# Mutating an antibody against the carrier domain of L-2-aminoadipate reductase

The target was the carrier domain of the L-2-aminoadipate reductase large subunit from Candida glabrata: SEFNQQEREIRDLWLECLPTKPTSISPEDSFFDLGGHSILATKMIFTVKKQLNVELPLGTIFKYPTIKAFAAEVSRLK

The starting binder was an antibody Fv: VH: EVKLVESGGGLVQPGGSLKLSCATSGFTLSDSVLYWVRQNSEKRLEWVAFIIGILGLTFYADIVKGRFTISRDNAKNTLYLQMSRLKSEDTAMYYCTRLKFDLDSTIPNHLYFEDWGQGTLVTVSA VL: DIQMTQTTSSLSASLGDRVTISCRASQDINKNLNWYQQKPDGTVKLLIFYSSTLESGVPSRFSGSGSGTDYSLTISNLEQEDIATYFCQQGLNERLTFGGGTKLEIL

Backbone model:
Amino acid sequence: SEFNQQEREIRDLWLECLPTKPTSISPEDSFFDLGGHSILATKMIFTVKKQLNVELPLGTIFKYPTIKAFAAEVSRLK
Amino acid sequence: EVKLVESGGGLVQPGGSLKLSCATSGFTLSDSVLYWVRQNSEKRLEWVAFIIGILGLTFYADIVKGRFTISRDNAKNTLYLQMSRLKSEDTAMYYCTRLKFDLDSTIPNHLYFEDWGQGTLVTVSA
Amino acid sequence: DIQMTQTTSSLSASLGDRVTISCRASQDINKNLNWYQQKPDGTVKLLIFYSSTLESGVPSRFSGSGSGTDYSLTISNLEQEDIATYFCQQGLNERLTFGGGTKLEIL
Repeated sequence: SEFNQQEREIRDLWLECLPTKPTSISPEDSFFDLGGHSILATKMIFTVKKQLNVELPLGTIFKYPTIKAFAAEVSRLK
Repeated sequence: EVKLVESGGGLVQPGGSLKLSCATSGFTLSDSVLYWVRQNSEKRLEWVAFIIGILGLTFYADIVKGRFTISRDNAKNTLYLQMSRLKSEDTAMYYCTRLKFDLDSTIPNHLYFEDWGQGTLVTVSA
Repeated sequence: DIQMTQTTSSLSASLGDRVTISCRASQDINKNLNWYQQKPDGTVKLLIFYSSTLESGVPSRFSGSGSGTDYSLTISNLEQEDIATYFCQQGLNERLTFGGGTKLEIL
């Protein structure tokens, strides 16, 4: 499949918070190209830390802005 | 009982510098998202700069990028705007504003200013 | 950036009247529209957020409506203290933009 398990968890969190729901979404899509922004990204990082129980650096989404890259980093830190 | 009190405005010549302060109370500055918003003589409001407190990340409107620096001192509960190479177009009332932002709530998808200071006037004139 | 337009720059009305102030966005902003009141002394306060939700402490004679690109603020039973300029602002993204304002004067 196009998404692994960690990527699906990240995708679902992003889809809930994005101001517009994209008609399609892939692992290579950037949070910021999908309508996210820096303030929302900040809240999303705290949501991920809480829901996925992972110690995530606060700048992670800015360094790894795609679902694929972000999910890979979350998996690495678990 | 949130308070935002700006100071440091005044008359300055083109090319000059000025540092604005915003004294804050009634909320945790380090966890907040704060903007400087200005109003020109035509009464138009525009955001100038903002800081995402928990990350220390700063952002600037294109027209001030490279000339203005937003910063804060969490121990003094004060937000700053350092303005350099001032132009006549920078003449405005400068407001310190606090965005609704709660780290403990669900992810917000709507942005609005809960609190505004009284403003401090900056006049850039030869 | 999203442009916000208030085509009426000033408006005159009598005490007790109902007035409606309009605001249009250059794109669908999905009710992410806020209203602020600026008094003559320059003080600004939030009136309404998310198109129609009243901020705490704001009198019920203020109401907001709209969706998509078209929004309005209605003030019923005008009072002297309502002399102010009213600004709309989109809250869809962090590059926040404001309408040009509508100045309300009471005859």

Antibody residues carry the prefix H: or L: for the heavy or light chain, and target residues have no prefix. Numbering is sequential along each chain and follows no antibody scheme.

The site centred on the helix bearing S38, I39, T42, K43 and F46, with H37 in the loop just before it. C17 and the loop containing P19 and T20 formed one flank, and L58 and F62 the other. The heavy chain supplied most of the contacts, largely through hydrophobic side chains, while the light chain met P19 and the start of the helix.

All structures here were predicted, and every change in binding was computed from them rather than measured. Each round mutated the best design so far, called the template.

## Round 1: V to A at position H:33

Shortening this CDR-H1 residue to alanine had a strongly negative predicted effect. H:V33 had rested against I39, as had H:Y35, H:F50, H:I52, H:L99 and H:F101. The mutant could not be placed reliably on the target, so its contacts were unknown. Removing two methyl groups may have opened a gap in the hydrophobic pocket around I39.

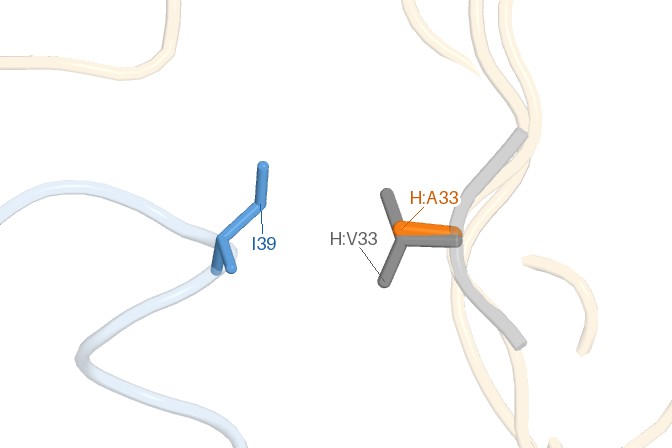
V to A at position H:33 beside I39, with the mutant overlaid on the template's pose, the old side chain in gray, the new one in orange and the target in blue. Each close-up shows one of several predicted models, with close polar atoms joined by dashes; some don't hold up in repeat predictions, and the text doesn't count them.

## Round 2: I to L at position H:54

With leucine at this CDR-H2 position, the antibody was predicted to bind far worse. H:I54 had lain against the ring of F46, and no dependable binding geometry emerged for the mutant. The two side chains are isomers, so the loss presumably reflected shape: isoleucine branches next to the backbone, leucine one carbon farther out.

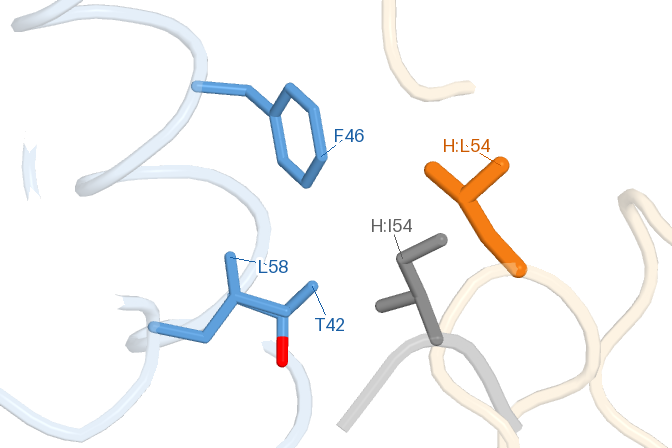
I to L at position H:54, with T42, F46 and L58.

## Round 3: I to F at position H:107

Predicted affinity was much lower with phenylalanine at this CDR-H3 position. The isoleucine had contacted C17, but the mutant complex was too uncertain to interpret. A rigid aromatic ring may have been too bulky for the space beside C17.

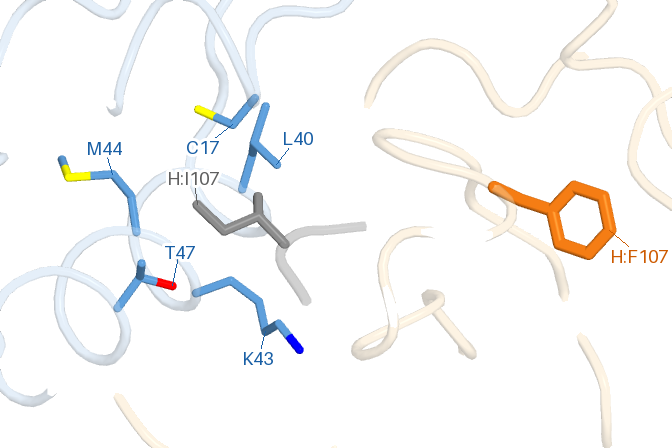
I to F at position H:107, overlaid on the template's pose near C17, L40, K43, M44 and T47.

## Round 4: L to F at position H:55, I to L at H:107 and L to K at H:111

Together, these three mutations were predicted to make binding far worse. In the template, H:L55 had touched T42, L58 and F62, H:I107 had met C17, and H:L111 had leaned on H37. The mutant had no trustworthy placement. Added bulk, altered branching or a charge at a hydrophobic contact could each have been responsible, and the round did not separate them.

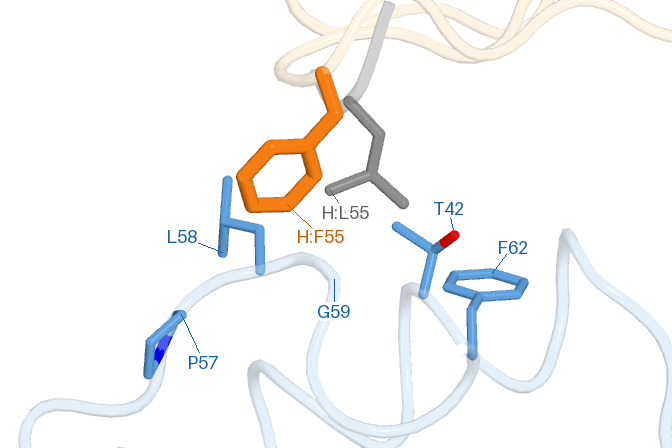
L to F at position H:55, overlaid on the template's pose near T42, L58 and F62.

## Round 5: L to Y at position H:99

The predicted effect of tyrosine at this CDR-H3 position was negative. Both the old and the new side chain contacted I39, so the contacts alone did not explain the loss. Possibly a larger ring with a polar hydroxyl fitted the nonpolar pocket less well.

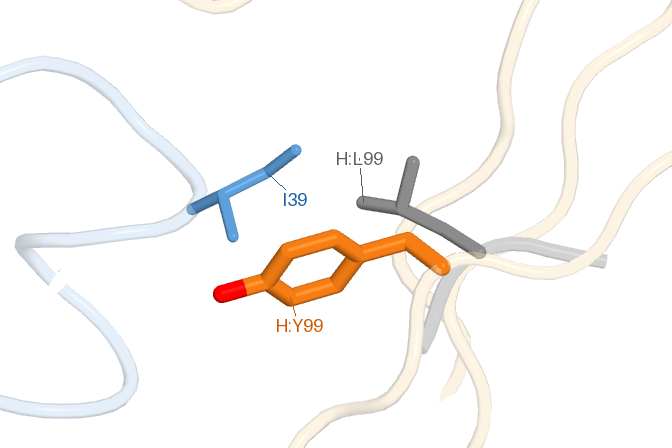
L to Y at position H:99, next to I39.

## Round 6: N to L at position L:30

Leucine at this CDR-L1 position left predicted affinity about the same, and the starting design remained the template. L:N30 had only grazed P19, whereas L:L30 settled against T20. Elsewhere, the backbone of H:I107 gained a hydrogen bond to K43. These new contacts brought no clear net benefit.

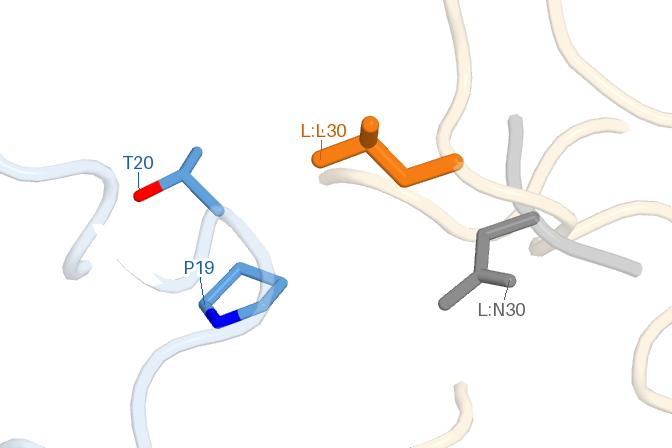
N to L at position L:30, with P19 and T20.

## Round 7: F to L at position H:59

The antibody with leucine at this CDR-H2 position was predicted to bind better, and it became the template. H:F59 had pressed against S38, while the smaller leucine scarcely reached it. The backbone hydrogen bond from H:I107 to K43 appeared again, but it had accompanied no gain in round 6 and was unlikely to be the whole explanation. Withdrawing a large ring from a small polar serine may have let the surrounding interface seat more comfortably.

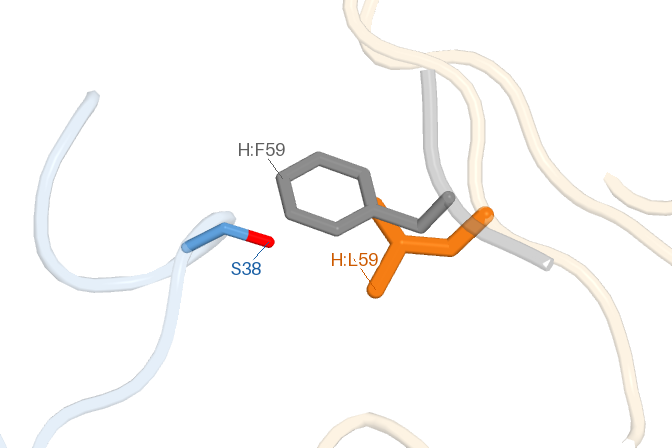
F to L at position H:59, beside S38.

## Round 8: I to T at position H:54, S to Q at H:105 and P to K at H:108

This triple mutation had a large negative predicted effect. H:T54 lost the isoleucine's contact with F46 and only brushed T42 and L58. H:Q105 lacked the backbone hydrogen bond that the serine had made to K43. H:P108 had lightly touched E16, C17 and K43, while the lysine found no consistent partner.

The changes spread further. H:I52 and H:F101 came away from T42, and H:I107 lost its bond to K43. New contacts from H:L103 to K43, H:N109 to the C17 backbone and H:L111 to I39 did not compensate. Poorer cover of F46 and a rearranged CDR-H3 were both plausible causes, but no single mutation could be blamed.

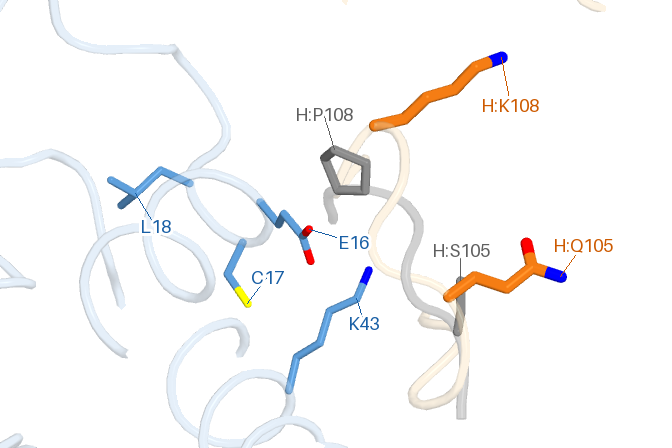
S to Q at position H:105 and P to K at position H:108, with E16, C17, L18 and K43.

## Round 9: E to H at position L:94

Replacing this CDR-L3 glutamate with histidine gave far lower predicted affinity. L:E94 had nestled against H37, S38 and I39, hydrogen bonding to the side chains of H37 and S38 and to the backbone of S38 and I39. The mutant found no convincing orientation on the target.

The first turn of a helix exposes backbone NH groups, and a negatively charged carboxylate is well suited to accepting their hydrogen bonds. Histidine probably could not reproduce that arrangement.

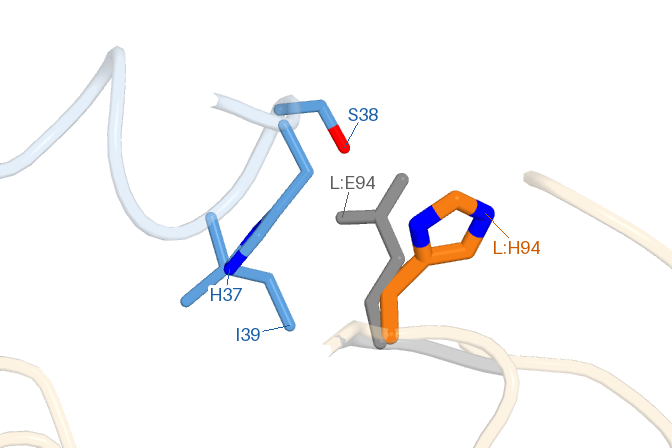
E to H at position L:94, overlaid on the template's pose with H37, S38 and I39.

## Round 10: S to R at position H:105

With arginine at this CDR-H3 position, the design was predicted to bind much worse. H:R105 formed a salt bridge with E16, H:F101 gained contact with K43, and H:N109 engaged C17. However, the backbone hydrogen bonds from H:105 and H:107 to K43 both disappeared, as they had with glutamine in round 8. A small residue here seemed to let the loop hold K43, and the salt bridge apparently did not repay that loss.

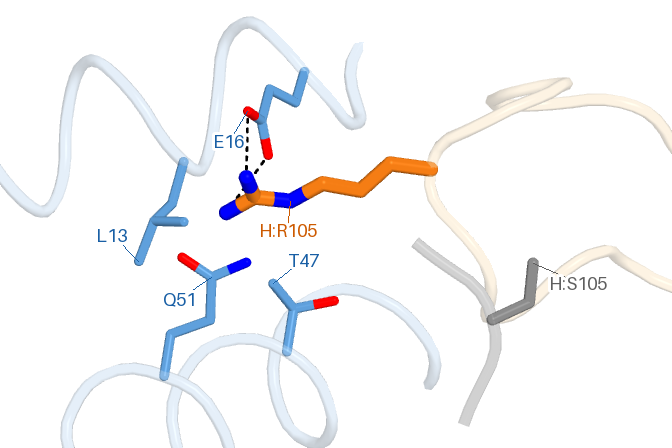
S to R at position H:105, with the template overlaid on the mutant's pose near L13, E16, T47 and Q51.

## Round 11: Y to W at position H:35

Enlarging this CDR-H1 tyrosine to tryptophan lowered predicted affinity. H:Y35 had sat against I39, but the bigger ring made only glancing contact. H:L99 and L:E94 also lost their packing against I39, although H:L111 picked it up and H:F101 reached K43. The indole probably distorted the pocket, which had now responded poorly to one smaller residue and two larger ones.

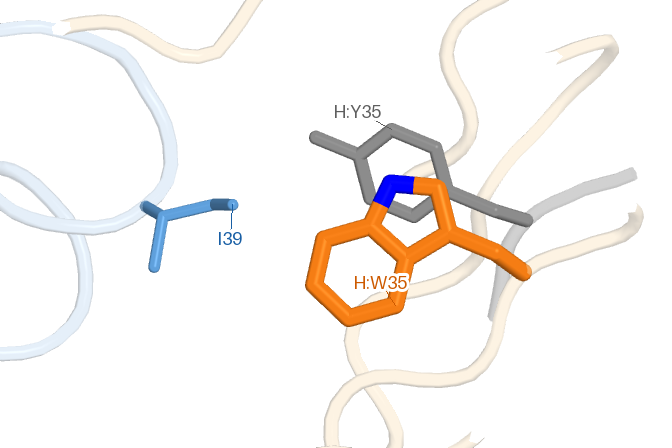
Y to W at position H:35, next to I39.

## Round 12: I to A at position H:54

Alanine at this position was predicted to bind worse than the template's isoleucine. H:A54 still touched F46. In CDR-H3, the H:D102 backbone and the H:S105 side chain gained hydrogen bonds to K43, while H:I107 lost its own and gained contact with C17.

A lone methyl group presumably buried less of F46. Yet the penalty was milder than for leucine in round 2, albeit on a different template, suggesting that a mismatched shape could cost more than missing volume.

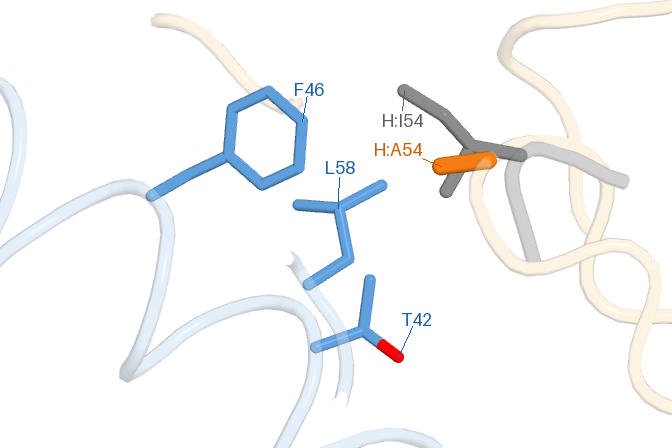
I to A at position H:54, with T42, F46 and L58.

## Round 13: N to Y at position L:30

Predicted affinity was higher with tyrosine here, and the mutation joined H:L59 in the template. In the preceding template, L:N30 had hydrogen bonded to the backbone of P19. The tyrosine exchanged that bond for packing against T20. Leucine had also reached T20 in round 6 without benefit, so the advantage may have come from laying a broad, flat ring against this loop.

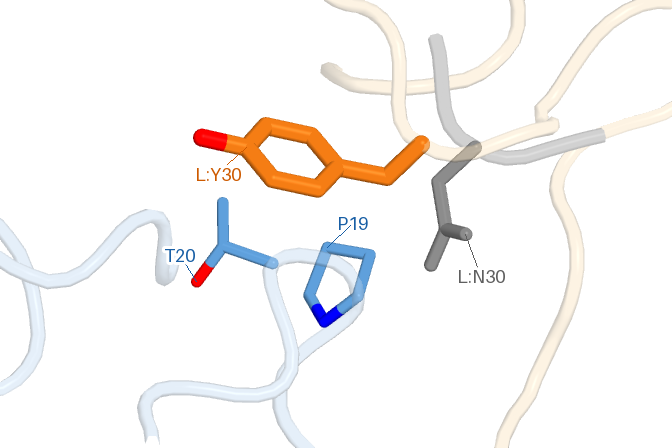
N to Y at position L:30, with P19 and T20.

## Round 14: L to P at position H:57

Proline at this CDR-H2 position had a negative predicted effect and was not kept. H:L57 had only skimmed S38 in this template, and the proline made no lasting contact. The clearer losses lay elsewhere, as H:L99 left I39 and H:F101 left T42. Proline restricts the backbone and removes an amide hydrogen, so it may have reshaped CDR-H2 enough to shift the antibody on the helix.

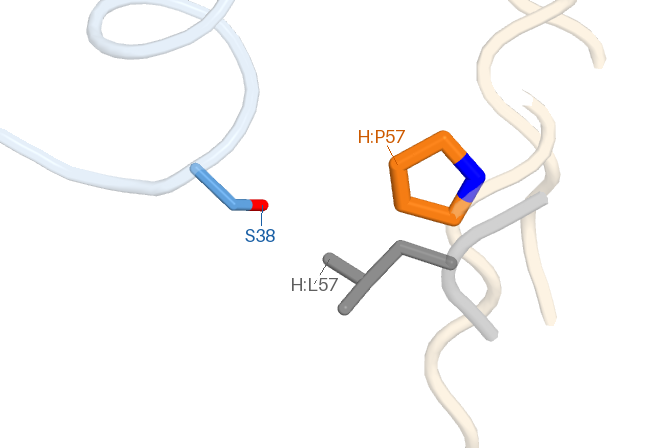
L to P at position H:57, near S38.

## Round 15: L to I at position H:55, T to P at H:106 and N to L at H:109

The combined predicted effect of these mutations was positive, and all three entered the template. H:L55 had been contacting T42 and L58, whereas H:I55 lay against L58 and F62. H:T106 had rested on Q51, while the proline just brushed K43. H:N109 had made only faint contact with L40 and K43, but the leucine packed against I39 and L40.

Both new aliphatic side chains thus had hydrophobic partners, and the proline may have steadied CDR-H3. Since none was tested alone, the credit belonged to the set.

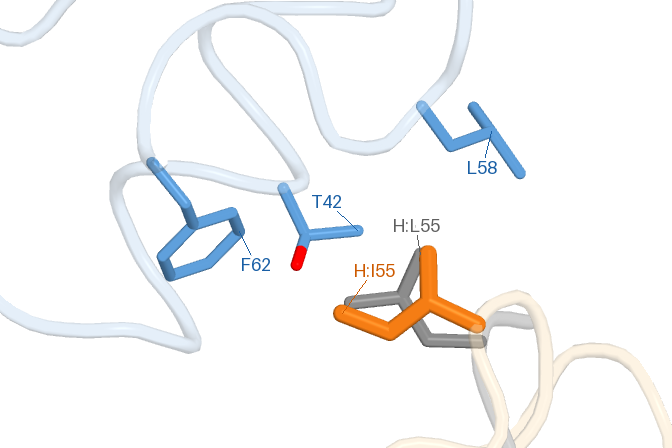
L to I at position H:55, with T42, L58 and F62.

## The final design

The best design overall came from round 15: VH: EVKLVESGGGLVQPGGSLKLSCATSGFTLSDSVLYWVRQNSEKRLEWVAFIIGIIGLTLYADIVKGRFTISRDNAKNTLYLQMSRLKSEDTAMYYCTRLKFDLDSPIPLHLYFEDWGQGTLVTVSA VL: DIQMTQTTSSLSASLGDRVTISCRASQDIYKNLNWYQQKPDGTVKLLIFYSSTLESGVPSRFSGSGSGTDYSLTISNLEQEDIATYFCQQGLNERLTFGGGTKLEIL

It carried F to L at H:59, N to Y at L:30, L to I at H:55, T to P at H:106 and N to L at H:109. It was predicted to bind far better than the starting antibody, and its interface was modelled with confidence.

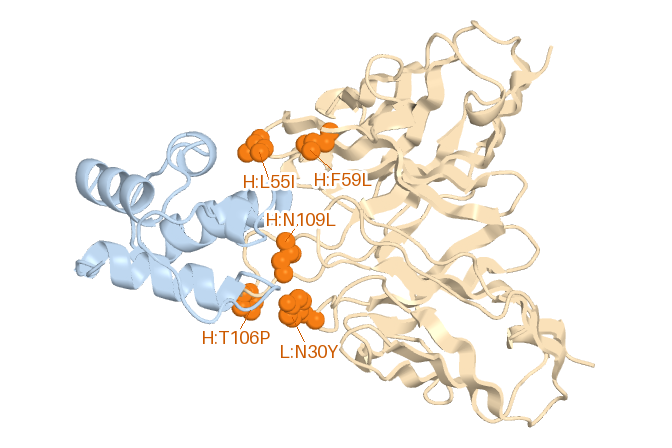
The whole final complex, with the target in pale blue, the binder in pale orange and the side chains that differ from the start as orange spheres.

## What this target wanted from a binder

The predictions favored a closely fitted hydrophobic pocket around I39, built from H:V33, H:Y35, H:F50, H:I52, H:L99 and H:F101 and joined in the final design by H:L109. They also favored glutamate at L:94 to hydrogen bond with the start of the helix, and isoleucine at H:54 against F46. A small serine at H:105 suited a CDR-H3 loop that held K43 largely through its backbone, with the aliphatic H:I107 alongside.

The predicted gains came mostly around this core: leucine in place of a ring at H:59 near S38, tyrosine at L:30 over P19 and T20, and the combination of H:I55, H:P106 and H:L109.

The predictions argued against shrinking H:33, enlarging H:35 or H:99, reshaping H:54, and placing a ring at H:107, histidine at L:94 or proline at H:57. They also disfavored a long side chain at H:105, even one that offered a salt bridge.